# Reshaping a minibinder's interface with an Ammonifex hydrogenase maturation protease

Target protease: MERKARVVVLGCGHPYGGDDAVGLEVVRRLREEGLPPGVEAVECSTAGLGILDFLYGAEKAILVDAMVADLPPGSVLRLTEADLPKGARRLSAHDVTVREALAWGREVGVPMPEELIVIGIVGRQMGLWQETLSPEVEEAVPRAVALARREIERFLQNES

Starting binder: MTEEEKEARREVLRRKMEAIAEDARKRGRPLTEEEAEEFISMLKEYLGTIENPRKRAIDFLQLYIIVEGSIEDEKTKEELADVLREMR

The two are predicted to dock like this:
Amino acid sequence: MERKARVVVLGCGHPYGGDDAVGLEVVRRLREEGLPPGVEAVECSTAGLGILDFLYGAEKAILVDAMVADLPPGSVLRLTEADLPKGARRLSAHDVTVREALAWGREVGVPMPEELIVIGIVGRQMGLWQETLSPEVEEAVPRAVALARREIERFLQNES
Amino acid sequence: MTEEEKEARREVLRRKMEAIAEDARKRGRPLTEEEAEEFISMLKEYLGTIENPRKRAIDFLQLYIIVEGSIEDEKTKEELADVLREMR
Repeated sequence: MERKARVVVLGCGHPYGGDDAVGLEVVRRLREEGLPPGVEAVECSTAGLGILDFLYGAEKAILVDAMVADLPPGSVLRLTEADLPKGARRLSAHDVTVREALAWGREVGVPMPEELIVIGIVGRQMGLWQETLSPEVEEAVPRAVALARREIERFLQNES
Repeated sequence: MTEEEKEARREVLRRKMEAIAEDARKRGRPLTEEEAEEFISMLKEYLGTIENPRKRAIDFLQLYIIVEGSIEDEKTKEELADVLREMR
């Protein structure tokens, strides 16, 4: 009997979008290294609100995505749901619309995660037909993986 | 209705609901009372064709989002919330 994952890590991006693929790479790395029971890491290359189906029924969620910010490429940011209205909006999977959908879902009883953390990785080259990450973003992958694992541990400690 | 007929009807309803929301955005004003009633009626029919509760909930959220920015009154928001609650 398979159990539904309590914690979902979504790595979002386009595989040919250069640095936009970084979320996919982080999730691939997490799966290769192994995950605790109750945790699922999923690649998400679907647009917009399609992520809601991956979030349905999860207790906690982590979204890993490239972002545009006035910071050095390869910077890794931890953002809470409350941080999402700050105006940076190049994250295709976690924009203001996603925050609003989650809030409404919780209000009307749709099983959405209690908490969402976003790990944003500042890209250098996005939107290009390119299969590789820039050096700065590639170097950020292990740091983003480590941050994701720390958040996973935090979520699991609160459940025990 | 067959599932194929239901999917075709859902596509028609989705396009009509999107058109209402798009027209309101172009005007820069919230839905009129008549537009809100029409949207809610179509939403009830749309969701009524869906047997799977998970798919129904996800489609509800997606359709709510296309109109959310064009609703300012709490009565209309509560009527929208009631659409999903009444189908549980």

The site centred on a helical stretch of the target carrying Thr97, Glu100, Ala101 and Trp104, with Leu49, Leu52, Asp53, Tyr56 and Val110 nearby. The binder met it mainly through helix 3, helped by helix 4. All structures and binding effects here are model predictions, not experimental findings. Each design was built on the best one so far, the incumbent, and compared with it.

## Helix 3 along the target surface

The complex bearing R54Q+A57D+Y64H+L84M was predicted to be about as tight as the starting one, which remained the incumbent. Binder Gln54 replaced arginine's salt bridge to target Asp53 with a hydrogen bond, and Asp57 added one to target Tyr56. His64 still lay against target Trp104, while Met84 settled on target Val108. Small gains and losses may have cancelled.

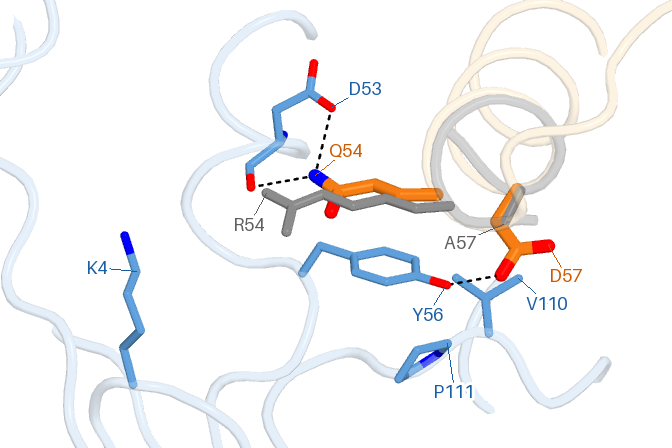
R54Q and A57D near target Asp53, Tyr56 and Val110, with old side chains gray, new ones orange and target residues blue. The close-ups each come from a single predicted structure, whose polar contacts are dashed; the text goes by what most predictions agree on, which may be fewer bonds.

I65S+R88H was an affinity-reducing change in the model. Binder Ile65 had spanned target Leu49, Thr97, Glu100 and Ala101, but the small, polar serine reached only Leu49. His88 also lost arginine's hydrogen bond to the backbone of target Gly109. Either loss could have mattered.

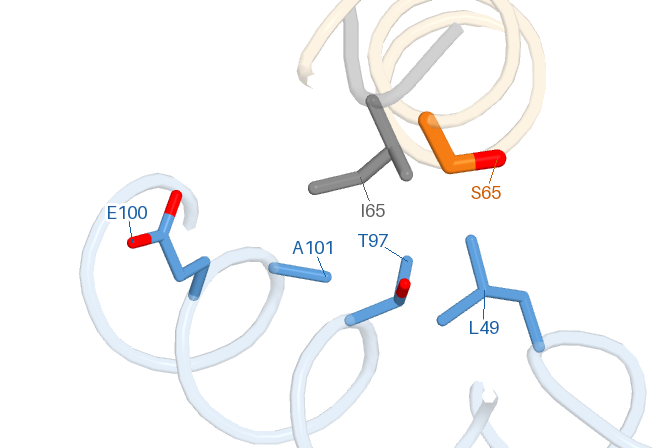
I65S beside target Leu49, Thr97, Glu100 and Ala101.

The R54V+F60S+I65K+A81G variant lost much of its predicted affinity. It could not be placed reliably, so its contacts were unknown. The mutations removed the salt-bridging arginine, trimmed two side chains that had touched target Trp104 and put a charge where isoleucine had packed, leaving several possible causes.

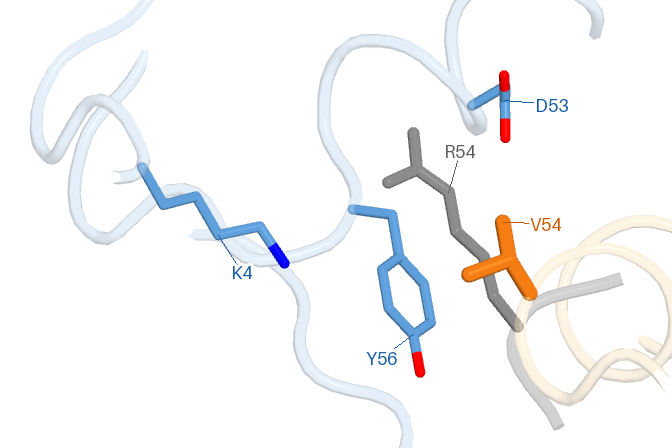
R54V near target Asp53 and Tyr56, with the variant laid onto the earlier design's pose.

With Y64T+D82N, the binder's modelled hold tightened, and this design became the incumbent. Binder Thr64 kept tyrosine's packing against target Trp104 and added a hydrogen bond to it. Binder Ile65, Glu68 and Leu80 now touched that ring in place of Phe60 and Ala81, and Glu68 no longer sat close to the like-charged target Glu100. Position 82 had no lasting contact either way, so a better fit around the tryptophan seemed the likelier explanation.

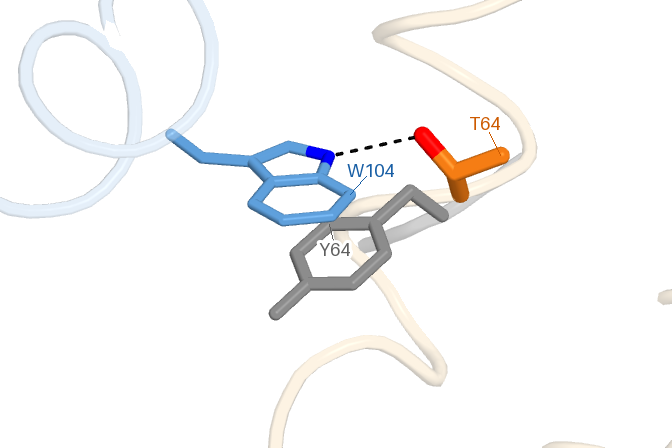
Y64T beside target Trp104.

The complex bearing R25L+A57K+F60Q was expected to be far looser, and no trustworthy arrangement emerged. Binder Arg25 had only grazed target His94, whereas Ala57 and Phe60 had rested on target Val110 and Val108. Lysine and glutamine may have suited those nonpolar partners poorly.

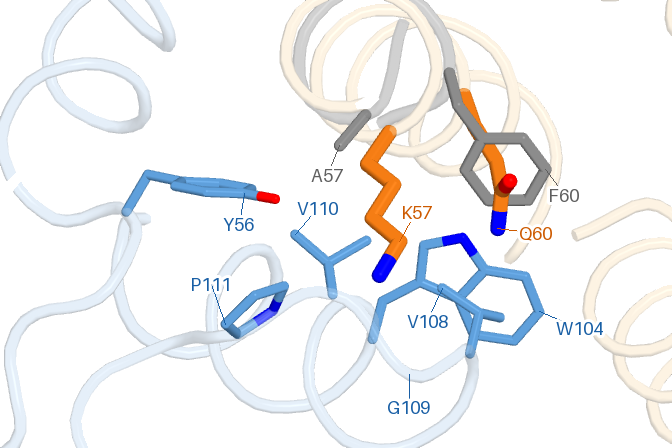
A57K and F60Q near target Tyr56, Trp104, Val108 and Val110.

## The rim at target Asp53

R54F+I66L reduced the computed affinity. Binder Phe54 lay against target Glu2 and Tyr56, but could form neither arginine's salt bridge nor its backbone hydrogen bond to target Asp53. Leu66 lost isoleucine's contact with target His94, and binder Leu80 left target Trp104.

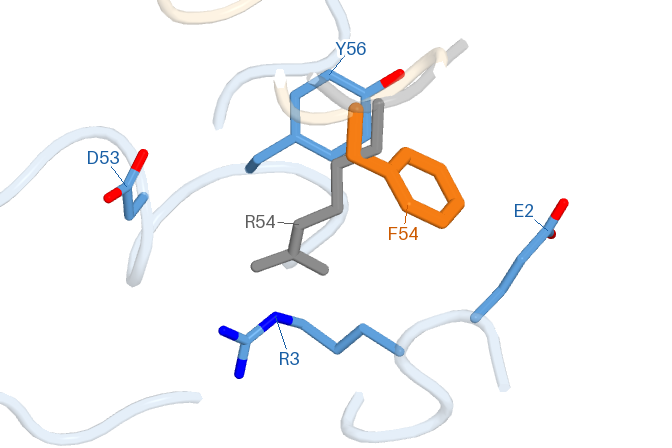
R54F among target Glu2, Arg3, Asp53 and Tyr56.

The R54F+E68L variant roughly kept its predicted affinity, leaving the incumbent in place. Binder Phe54 again gave up the polar bonds, this time packing against target Asp53 and Tyr56. Leu68 touched target Trp104 as glutamate had, joined by binder Phe60 and Lys77, and the lysine formed a salt bridge with target Glu107. Losing Arg54 thus appeared tolerable, perhaps because contacts elsewhere compensated.

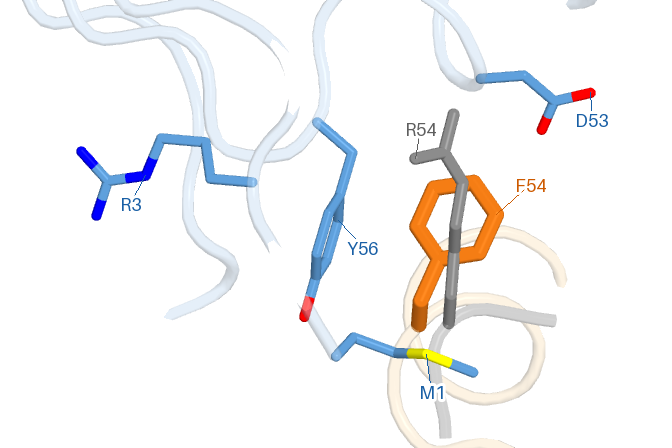
R54F near target Arg3, Asp53 and Tyr56.

## Around target Leu49 and Trp104

With Q62A+T64M+E68Q, the predicted hold tightened, making this design the incumbent. Binder Ala62 still touched target Leu49, though without glutamine's backbone hydrogen bond. Met64 packed against target Trp104, Phe60 returned to that ring, and Gln68 took over from Thr64 in hydrogen bonding to it. A flexible nonpolar side chain beside a neutral amide plausibly suited tryptophan's broad face and ring NH, although no mutation was tested alone.

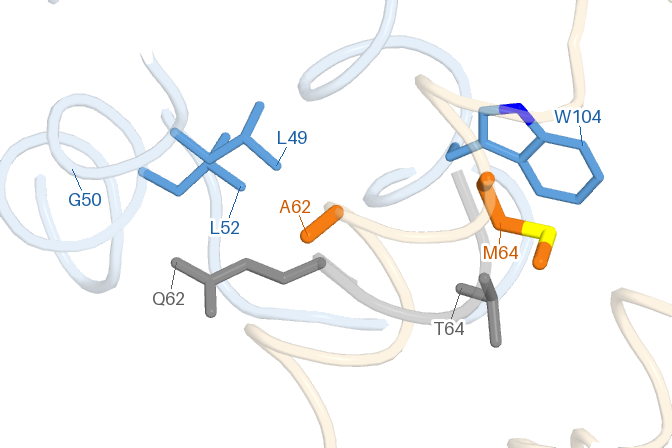
Q62A and T64M near target Leu49, Leu52 and Trp104.

The complex bearing I65Q+E78D+R85E+R88H was likely looser in the model. Binder Gln65 hydrogen bonded to target Thr97 but abandoned isoleucine's packing against target Leu49, Leu52 and Ala101. Glu85 lost arginine's salt bridge and backbone hydrogen bond to target Glu107. Asp78 escaped a like-charge approach to that glutamate, and position 88 stayed out of contact. The new hydrogen bonds apparently could not repay the losses.

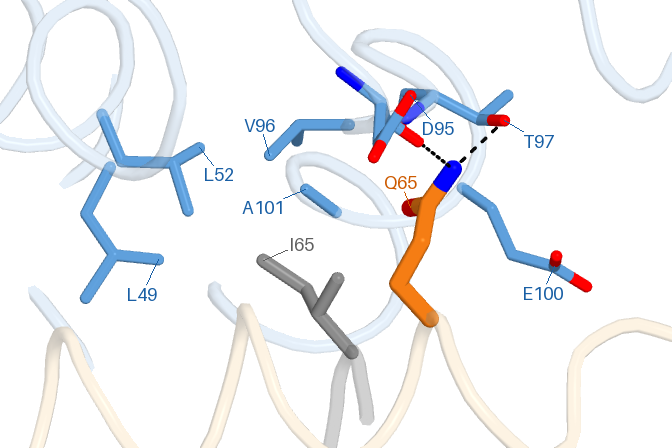
I65Q among target Leu49, Leu52, Thr97 and Ala101.

R54Y+F60Y+I65L was computed to be an affinity-reducing change. Binder Tyr54 hydrogen bonded to target Asp53 without the salt bridge, and Tyr60 kept target Val108 but lost Trp104. Leu65 preserved isoleucine's partners and also reached target Glu100, so the visible losses pointed more toward the tyrosines.

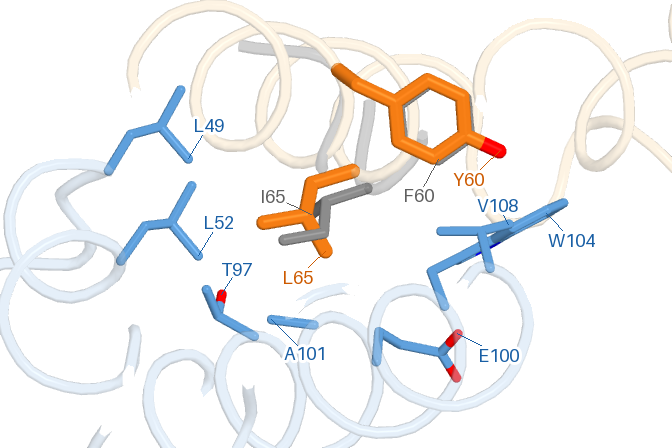
I65L and F60Y near target Leu49, Leu52, Ala101, Trp104 and Val108.

The Q68F+R85H variant suffered a large loss of predicted affinity. Binder Phe68 lay against target Glu100, giving up glutamine's packing and hydrogen bond with target Trp104. His85, shorter than arginine and mostly uncharged, lost both bonds to target Glu107. Two polar anchors had gone together.

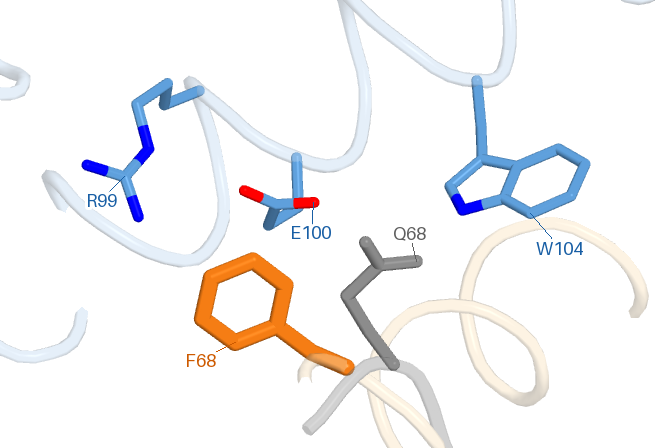
Q68F near target Arg99, Glu100 and Trp104.

With K55R+E74P, the modelled hold loosened. Neither binder position touched the target consistently before or after, yet binder Arg54 lost its salt bridge to target Asp53, Gln68 lost its hydrogen bond to target Trp104, and Ile65 moved from target Ala101 to Thr97. Proline might have disturbed helix 4, but direct contacts did not explain the result.

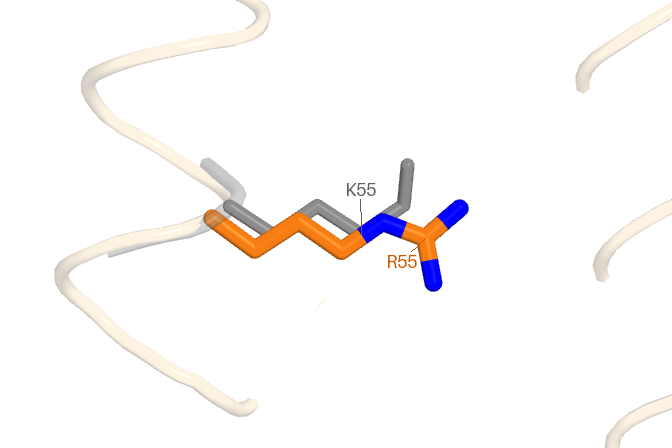
K55R, with no target residue close enough to be drawn.

The complex bearing A62F+M64Y was predicted to be looser. Binder Phe62 touched target Leu49 just as alanine had, while Tyr64 kept target Trp104 and added Val108. Neighbouring contacts shifted, with binder Phe60 leaving Trp104 and Ile65 leaving target Leu52. The larger rings may have displaced packing that already fitted well.

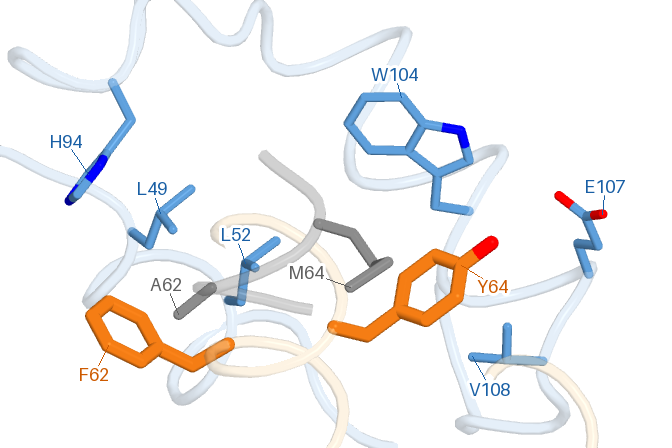
A62F and M64Y near target Leu49, Leu52, Trp104 and Val108.

## Helices 3 and 4 beside target Glu107

M64W+R85H sharply reduced the expected affinity. Binder Trp64 reached target Val108 as well as Trp104, but Gln68 lost its hydrogen bond to Trp104 and Ala62 left target Leu49. His85 again failed to engage target Glu107. Both designs carrying R85H had fared very poorly, which implicated the lost arginine without isolating it.

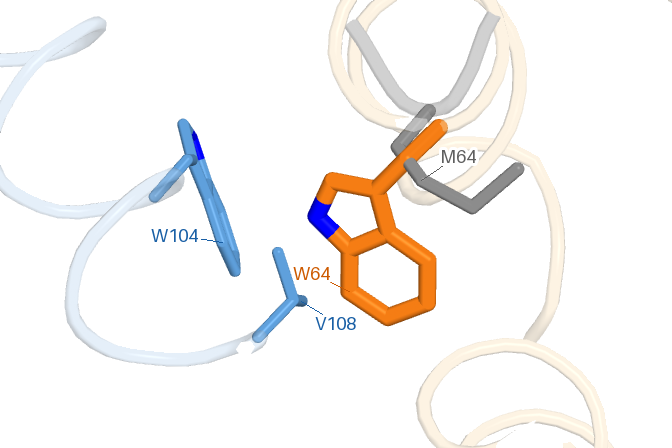
M64W beside target Trp104 and Val108, with the old binder laid onto the new pose.

The K55R+I66K+A81K+L84Y variant gained predicted affinity and became the incumbent. Where binder Ala81 had merely brushed the surface, lysine lay along target Trp104 and Val108 and formed a salt bridge with Glu107. Its hydrocarbon stem and charged tip suited this mixed patch. Binder Tyr84 extended leucine's packing from target Val108 to Val110, Lys66 newly reached target Leu49, and Gln68 added a hydrogen bond to target Glu100. Arg55 still made no lasting contact, suggesting that the other mutations mattered more.

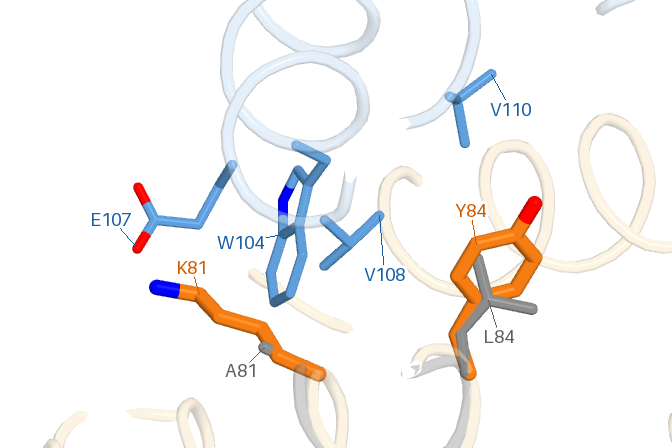
A81K and L84Y against target Trp104, Glu107, Val108 and Val110.

With R54V+I58W+L61M+A62G, the computed hold loosened greatly. Binder Val54 lost the polar bonds to target Asp53, and Trp58 faced target Gly48 and Leu52 instead of Asp53 and Tyr56. Met61 exchanged target Trp104 and Met112 for Leu52, Ala101 and Gly105. Gly62 lost target Leu49 and, as a poor helix former, may also have weakened helix 3.

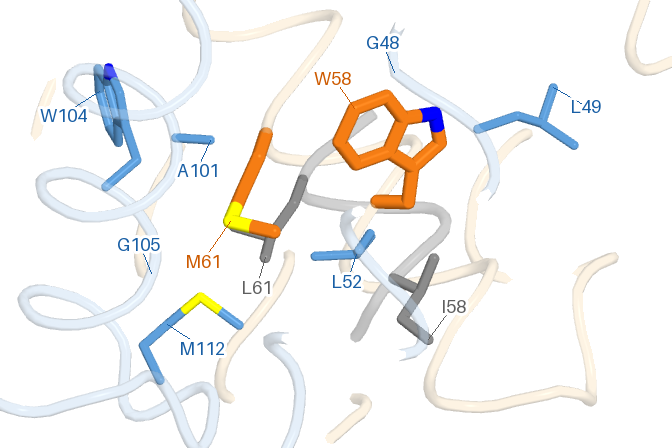
L61M and I58W near target Gly48, Leu52, Ala101, Trp104 and Met112.

## What the target wants

The best design carried K55R+Q62A+Y64M+I66K+E68Q+A81K+D82N+L84Y relative to the start. It was predicted to bind far more tightly, with a confidently modelled interface.

Its sequence: MTEEEKEARREVLRRKMEAIAEDARKRGRPLTEEEAEEFISMLKEYLGTIENPRRRAIDFLALMIKVQGSIEDEKTKEELKNVYREMR

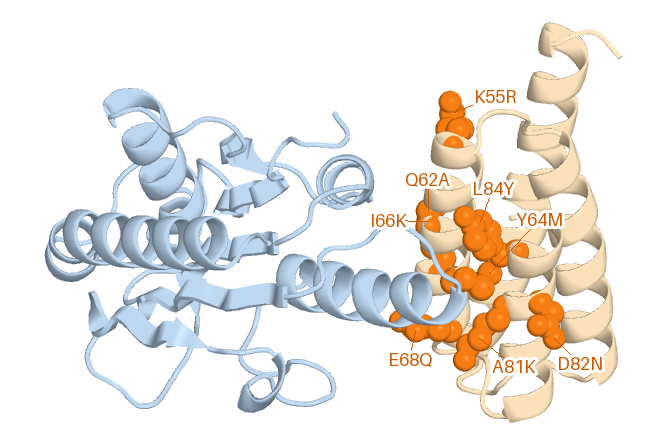
The whole final complex, with the target pale blue, the binder pale orange and side chains that differ from the start shown as orange spheres.

The predictions favored a nonpolar core on binder helix 3. Phe60, Leu61 and Met64 surrounded target Trp104, Ile65 covered target Leu49, Leu52 and Ala101, and Ala57 and Ile58 met target Tyr56. Alanine sufficed at binder position 62, with Lys66 also reaching target Leu49.

At the edges, they favored side chains that could both pack and form polar bonds. Binder Gln68 engaged target Trp104 and Glu100, and Lys81 paired with target Glu107, whose backbone also hydrogen bonded to binder Arg85. Binder Tyr84 covered target Val108 and Val110. Binder Arg54 suited target Asp53, though some designs replaced it without a net predicted loss.

Because mutations always came in groups, the warnings applied to combinations. The predictions disfavored designs that put polar side chains at binder positions 60 or 65, swapped Met64 for a bulky aromatic, introduced glycine or proline into the contacting helices, or gave up Arg85.